# Mutational analysis of a minibinder against SigV

A phenylalanine on one helix of the RNA polymerase sigma factor SigV, from Planctomycetota, marks the binding site: aromatic, basic and acidic side chains of a 94-residue minibinder all meet it. Every structure and outcome here comes from computer prediction, and none has been confirmed by experiment.

Target sequence: MLPSAGVFFSEGPPGNVRLSERVTADRLGQLLAQHGPALALAAAQWTDAADDCVQEALIELAALPSAPERPAAWLFKRVRQRALNAARAQRRRRDHESTAWRDRLRPCAGAMDSAETLDLIEALAELTPEDRELVTLRFFSDLSYAEIAEAVGGSTSNAHRRTEKALAQLRRRLEAPCPKRIRTTT

Starting binder: SDDDEDEEAKELYEEQKEDLKEQIRETKRELKDDETPLDEDDVDRIFDRMVDMVDEADPDDTAAGFHRRYRTLNSYVSSMIFFQRLGRELRQNR

Predicted structure:
């Protein structure tokens, strides 16, 4: 992969075997490449210090004596825990219901500002942070409901049911609120 | 290293760049084929910049340097994919 020039030249030869082993540096790089923006968005639901939360979770993963069964779900869980802790430490100084997640969804101001995109962002803003988290884990991060359940707690069926409830709320919000003309499409 | 070995490595690197650019273009086509809330001019601009960035990639650059430049554009693409996926999901139950 071009982003990791050393990685595609440094793919180990056959026979590089590890038993009951730590997460490799190569695997950490893959996880960050695949999930980095999603991990940052997950942290940004709670805190302005999203990148620090992601970095610290990756350091913790590298230090584990053996790889978790689902490293991506583990990372989302730990990033979430660190973001909640950071939010508690920083709460009551300023804007607590953080808008940092908005910046992560709109990384270039104006570039994605169709009326429909802005409507979706406002509908997401009306969800609780917990419900918005579920929607973004499912549709931004492409996690399965089993992986979501591991990250946020609860059962797979509970994660699915809660996500469907959040989607229903989004649908109702997008159909109702603007006078007369909003979301009259079929 | 020998000139022949260096040239062979550069050819492989260029092949990998072309493969990555084609993947980027395929993703662009998929976003534009769906009814989405995305502005087509924004999609074109962001994806074309991403192709350009890949074209400019140099095997002598560190992976971290390439990752930093790529990350900004990849975050735009990730957001575009999110809005397209979510928009599709919300419409399918109508």
């Amino acid at each position: 992969m071009l982003p990791s020039a050393g990685v595609f030249f440094s793919e180990g030869p056959p026979g590089n075997v590890r038993l009951s082993e730590r997460v490799t540096a190569d695997r950490l790089g893959q996880l960050l490449a695949q999930h980095g923006p999603a991990l940052a968005l997950a942290a940004a639901q709670w805190t302005d210090a999203a990148d620090d939360c992601v970095q610290e979770a990756l350091i913790e993963l590298a230090a584990l004596p053996s790889a978790p069964e689902r490293p991506a779900a583990w990372l989302f869980k730990r990033v979430r825990q660190r973001a909640l802790n950071a939010a508690r430490a920083q709460r009551r100084r300023r804007d607590h219901e953080s808008t940092a997640w908005r910046d992560r969804l709109r990384p270039c101001a104006g570039a994605m500002d169709s009326a429909e995109t802005l409507d979706l962002i406002e509908a997401l803003a009306e969800l609780t942070p917990e419900d918005r988290e579920l929607v973004t884990l499912r549709f931004f991060s492409d996690l399965s409901y089993a992986e979501i359940a591991e990250a946020v707690g609860g059962s797979t069926s509970n994660a699915h049911r809660r996500t469907e409830k959040a989607l229903a709320q989004l649908r109702r919000r997008l159909e109702a609120p603007c006078p007369k003309r909003i979301r009259t499409t079929t | 290293s020998d000139d022949d070995e260096d040239e062979e490595a550069k050819e492989l690197y260029e092949e990998q760049k072309e493969d990555l650019k084609e993947q980027i273009r395929e993703t662009k086509r998929e976003l534009k084929d769906d009814e989405t809330p995305l502005d087509e001019d924004d999609v074109d601009r962001i994806f074309d910049r991403m192709v350009d960035m890949v074209d400019e990639a140099d095997p002598d650059d560190t992976a971290a340097g390439f990752h930093r430049r790529y990350r900004t554009l990849n975050s735009y693409v990730s957001s575009m994919i999110f809005f397209q996926r979510l928009g599709r999901e919300l419409r399918q139950n109508r």

That phenylalanine, target F139, touches F82, R85 and E89 on binder helix 3. Binder F83, L86 and L90 cover the adjoining hydrophobic surface. Each variant is made from and compared with the template, the best design so far.

Variant 1 is M80→F + E89→M. Binder M80 rests on target M112, while E89 touches target F139 and L167 and forms a salt bridge with R171, close to the like-charged E164. The pair is predicted to strengthen binding and becomes the template. The pose shifts, both positions keep their packing partners, and the salt bridge and repulsion disappear together. Neither mutation can be credited alone.

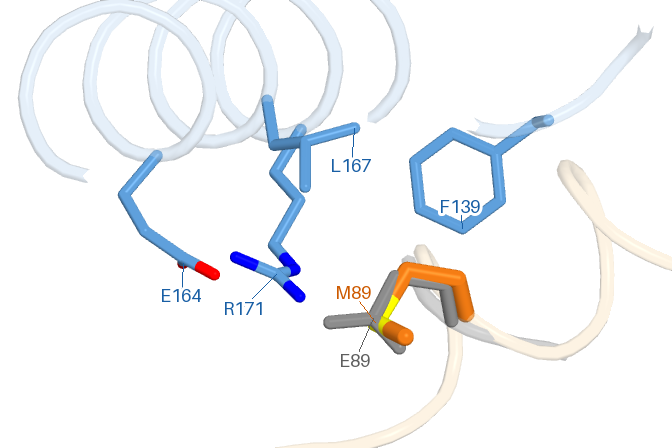
E89→M, with the old side chain gray, the new one orange, and target F139, E164, L167 and R171 blue. Each close-up shows one of several predicted models, with close polar atoms joined by dashes; the text follows the consensus of the predictions, so the two can differ.

Variant 2, P59→T, changes a binder loop residue with no stable target contact. It scores above the template and is carried forward. Threonine makes no stable contact either, so the interface does not explain the gain.

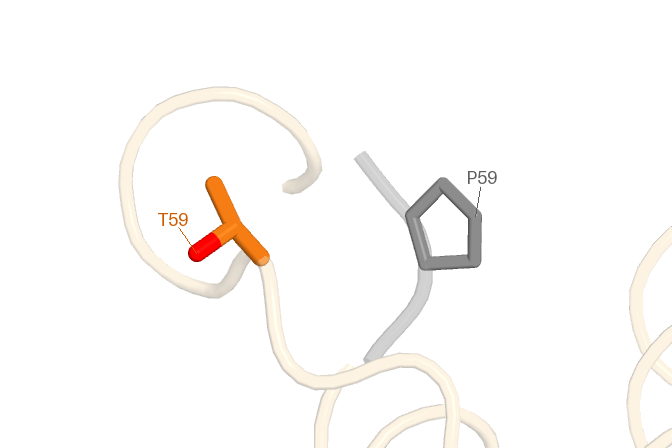
P59→T, with the old binder overlaid on the new pose and no target residue near enough to draw.

Variant 3, L90→E, replaces a leucine lying against target L167, L170 and R171. It is predicted to bind far worse. The binder can no longer be placed reliably, probably because a carboxylate is costly to bury among leucines, even beside an arginine.

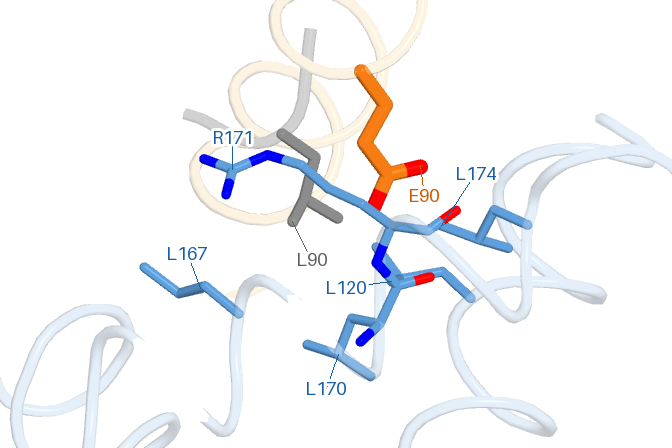
L90→E overlaid on the template's pose, with target L120, L167, L170, R171 and L174.

Variant 4 is Q23→E + L86→I + M89→E. Binder Q23 has no lasting contact, L86 touches target L120, V135, F139 and L170, and M89 meets target F139 and L167. The score is about level, and the template stays. I86 trades target V135 and L170 for L167, and E89 restores both the salt bridge and the repulsion, so gains and losses may cancel.

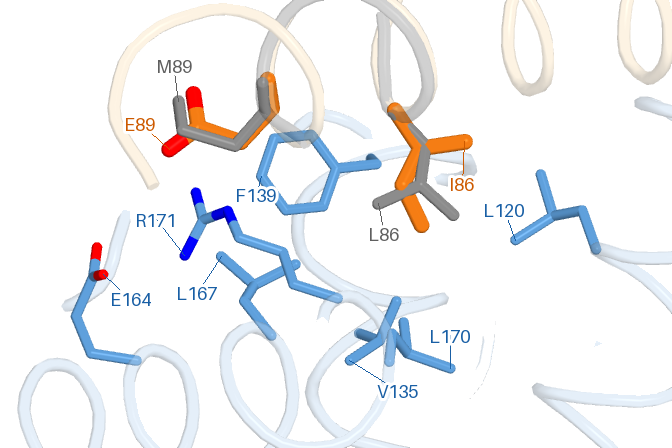
L86→I + M89→E among target L120, V135, F139, E164, L167, L170 and R171.

Variant 5 is R49→S + Y70→L. Binder R49 and Y70 hydrogen-bond to the target backbone at G110 and A33, respectively. The pair is computed to be strongly unfavorable. Neither replacement holds a target contact, suggesting that the shorter side chains cannot reach, though their separate costs are unknown.

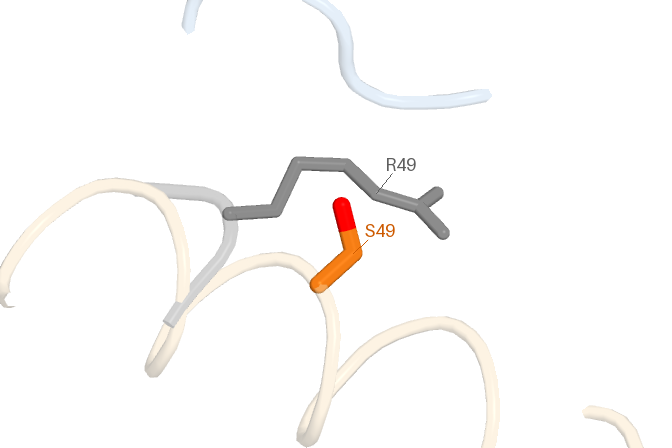
R49→S, with the old binder overlaid on the new pose and no target residue in drawing range.

Variant 6, F66→Y, adds a hydroxyl to a helix 3 residue without a regular target partner. Predicted binding is essentially unchanged, and the template is kept. Tyrosine also finds no partner, consistent with a position outside the interface.

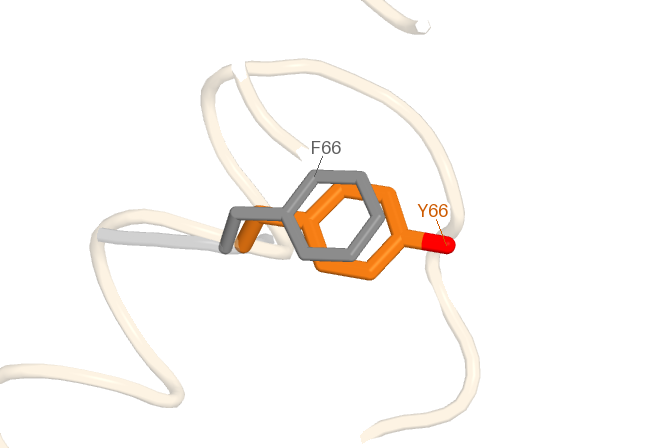
F66→Y, with no target residue close enough to show.

Variant 7 is I24→S + Y76→F + F83→L. Binder I24 lies outside the interface, Y76 touches target R106 and C108, and F83 sits among target L105, M112, T117, L120 and I121. The variant roughly ties with the template and is not adopted. F76 moves to target P107, and L83 only grazes its surroundings. New packing, including binder I46 on target M112, may compensate.

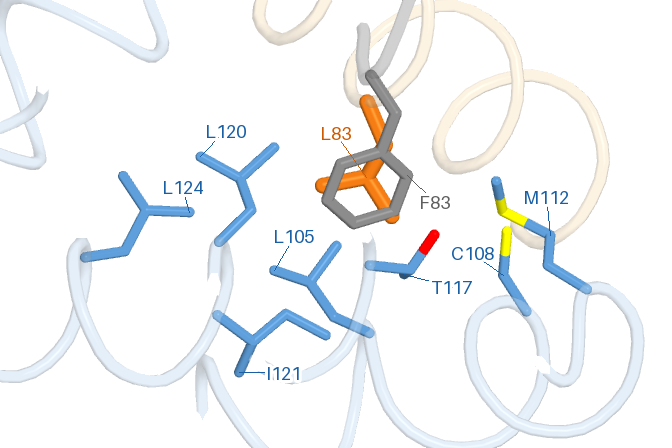
F83→L with target L105, C108, M112, T117, L120, I121 and L124.

Variant 8, N74→I, replaces an asparagine that touches target P37 and hydrogen-bonds to the A33 backbone. It scores far below the template. Isoleucine still meets target P37, but both it and binder Y70 lack the bond to A33. This patch of backbone appears to need a polar partner.

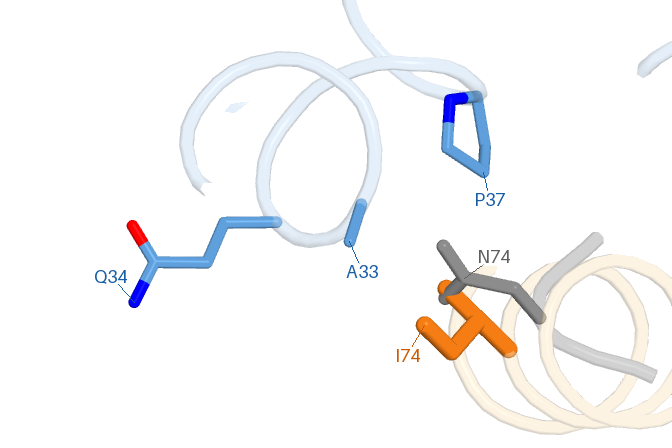
N74→I beside target A33, Q34 and P37.

Variant 9 is S75→Y + F80→L. Binder S75 brushes target P37, R104 and R106, and F80 lies on target M112. The pair is predicted to weaken binding greatly. Y75 reaches target P37 and A40 and hydrogen-bonds to R104, while L80 keeps its partner. The pose shifts, perhaps to accommodate tyrosine, although the lost ring at position 80 may also matter.

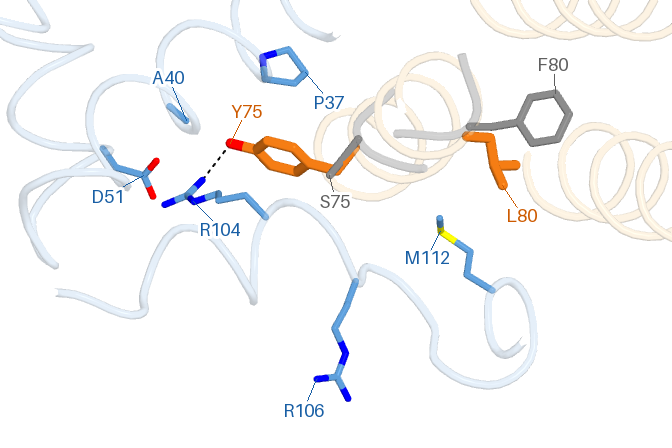
S75→Y + F80→L with target P37, A40, R104, R106 and M112.

Variant 10, S75→A, removes the hydroxyl from the same lightly engaged serine. The effect is computed to be neutral, and serine stays. Alanine skims target P37 and R106, suggesting that the hydroxyl contributes little.

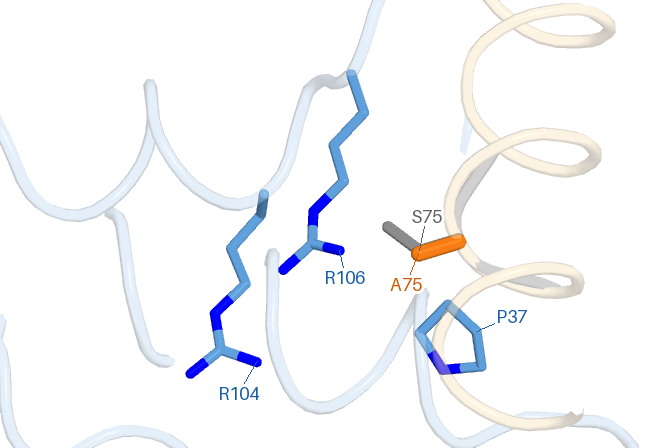
S75→A near target P37, R104 and R106.

Variant 11 is M50→L + R91→M + N93→S. Binder M50 touches target C108, R91 forms a salt bridge with target E116, and N93 grazes target R171. The variant is inferior by the score. L50 and M91 hold no stable contacts, and S93 remains marginal. The lost salt bridge is a plausible cause but is not isolated.

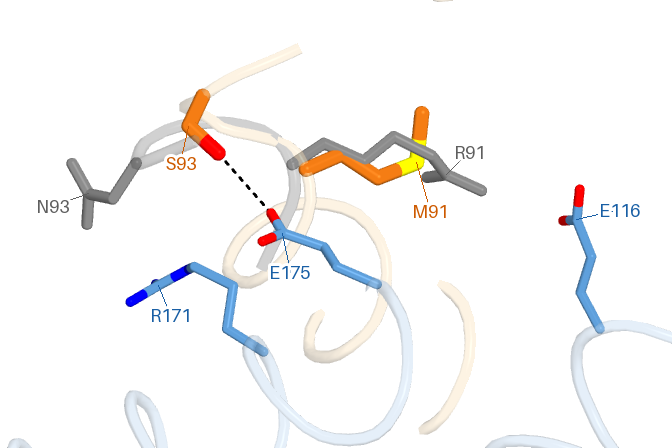
R91→M + N93→S with target E116, R171 and E175.

Variant 12 is N74→K + L86→I. Binder N74 bonds to the target A33 backbone, and L86 contacts target L120, V135, F139 and L170. The variant is predicted to bind worse. K74 lies along target Q34 and P37 without the hydrogen bond, and I86 retains only target L120 and F139. As in variant 8, the missing bond may be responsible.

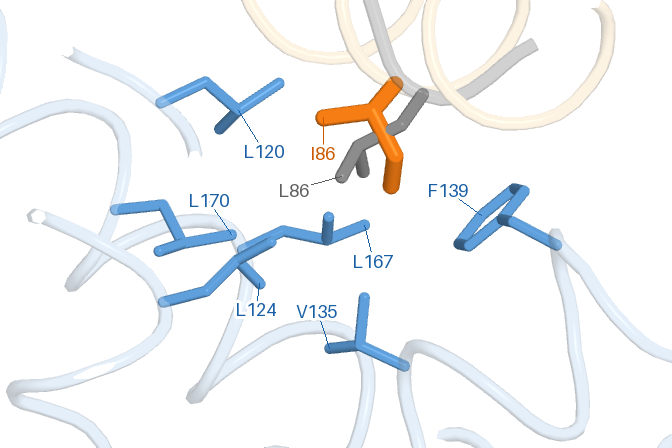
L86→I with target L120, L124, V135, F139, L167 and L170.

Variant 13 is I46→F + L90→I + R91→Y. Binder I46 touches target A111, L90 meets target L167, L170 and R171, and R91 pairs with target E116. It scores below the template. In a shifted pose, F46 reaches target M112, and I90 and Y91 both reach target L174. The new packing may not repay the lost salt bridge and the lost hydrogen bonds to target A33 and R171.

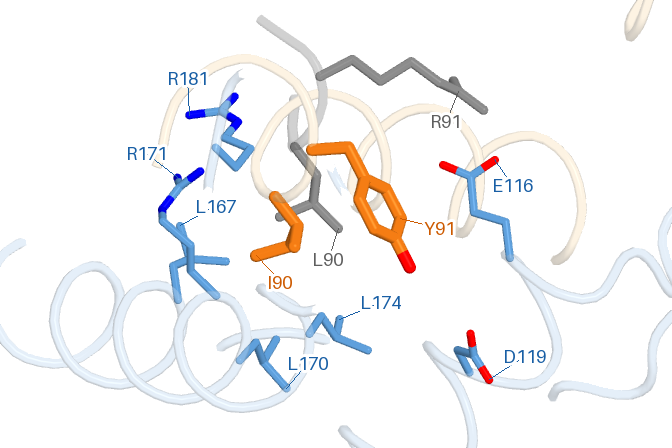
L90→I + R91→Y with target E116, L167, L170, R171 and L174.

Variant 14 is M50→L + L86→I + M89→E. Binder M50 rests on target C108, while L86 and M89 both touch target F139 and its hydrophobic neighbors. The variant is superior by the score and becomes the template. L50 spans target C108 and A111, I86 holds target L120 and F139, and E89 regains its salt bridge to target R171. Binder helix 2 also gains contacts with target P107, A111 and M112. Comparison with variant 4 points to L50, but that variant also carries Q23→E, so the credit stays with the combination.

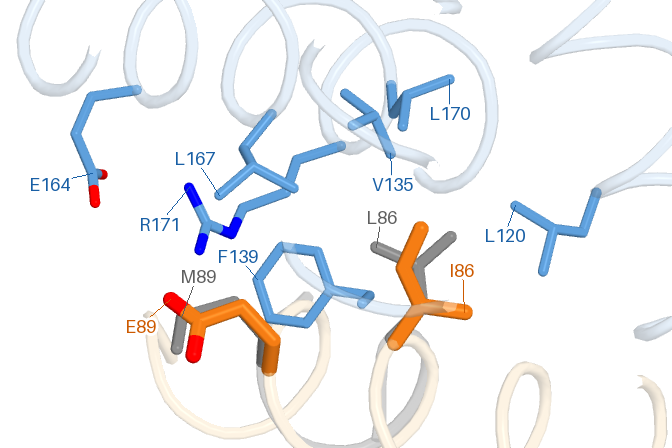
L86→I + M89→E beside target L120, V135, F139, E164, L167, L170 and R171.

Variant 15 is S75→V + S79→F + R85→K. The serines touch target P37 and C108, respectively, and R85 bonds to the target F139 backbone and pairs with D142. The set is computed to be highly unfavorable. V75 keeps its partner, K85 retains only the salt bridge, and F79 contacts target L41, R104, L105, C108 and F140. Binder F80 and F83 lose target C108, suggesting that the new ring displaces them.

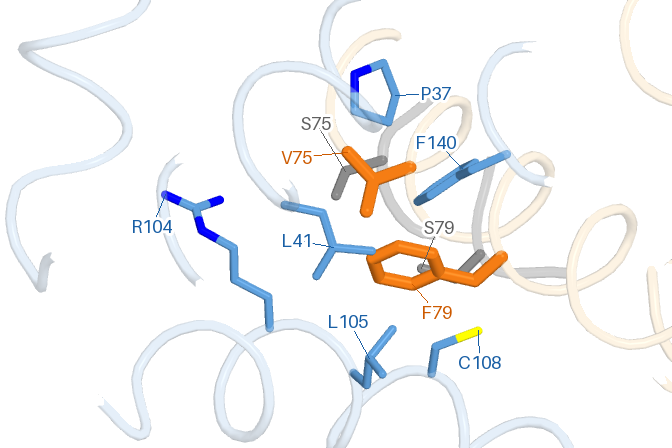
S75→V + S79→F with target P37, L41, R104, L105, C108 and F140.

Variant 16 is L38→V + F82→Y. Binder L38 brushes target M112, and F82 nests among target L105, L124, T136, F139 and F140. The pair scores far below the template. V38 loses contact, Y82 exchanges target L124 for L41 and V135, and binder R85 loses its salt bridge. A hydroxyl probably suits this largely nonpolar pocket poorly, though the loop mutation may contribute.

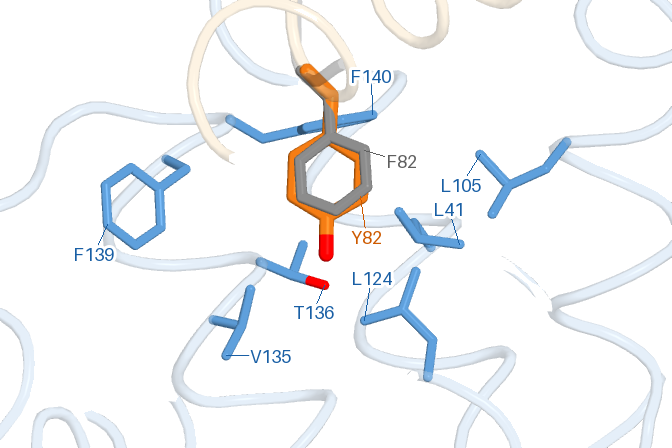
F82→Y with target L41, L105, L124, V135, T136, F139 and F140.

Variant 17, Y70→V, replaces a tyrosine that now only grazes target A33. It is predicted to weaken binding sharply. The pose shifts: V70 meets target S10 and E11, binder helix 1 meets target F9, and helix 2 loses contacts with target C108 and A111. Tyrosine may help orient the binder, since its slight direct contact does not explain the loss.

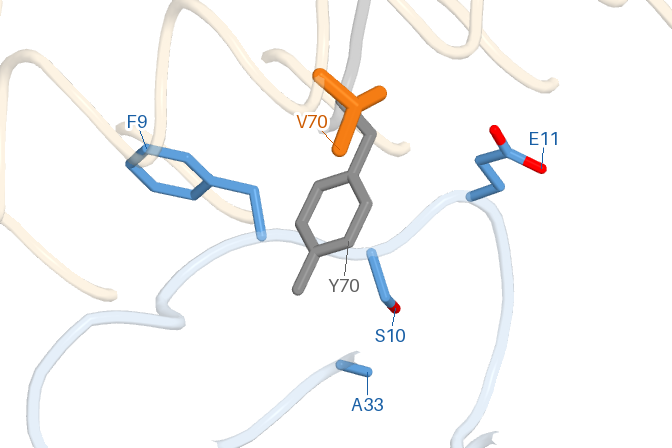
Y70→V with target F9, S10, E11 and A33.

The best design is variant 14, which scores far above the start. It carries M50→L + P59→T + M80→F + L86→I, with position 89 returned to glutamate.

Final binder: SDDDEDEEAKELYEEQKEDLKEQIRETKRELKDDETPLDEDDVDRIFDRLVDMVDEADTDDTAAGFHRRYRTLNSYVSSFIFFQRIGRELRQNR

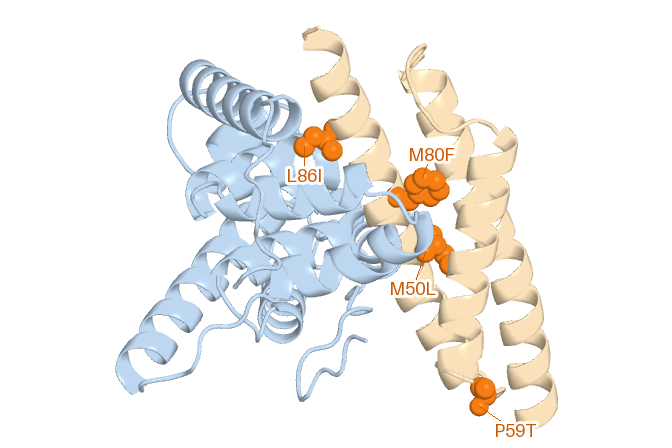
The final complex, with the target pale blue, the binder pale orange, and side chains that differ from the start as orange spheres.

The predictions favor a hydrophobic face on binder helix 3. Phenylalanine at 82 fills the pocket beside target F139 and F140, and phenylalanines at 80 and 83 cover target C108 and M112. Leucine or isoleucine suits 86, and leucine at 90 lies against target L170. Binder I46, R49, L50 and M53 extend the interface from helix 2.

Polar side chains are favored at the edges: binder N74 for the target A33 backbone, and R85 for target F139 and D142. Position 89 accepts glutamate or methionine. The predictions also favor small residues at 75 and 79 and retaining Y70 and R91. They argue against a negative charge at 90, losing the hydrogen bond at 74 and, less certainly because other mutations accompany them, bulky rings at 75 or 79 and a hydroxyl at 82.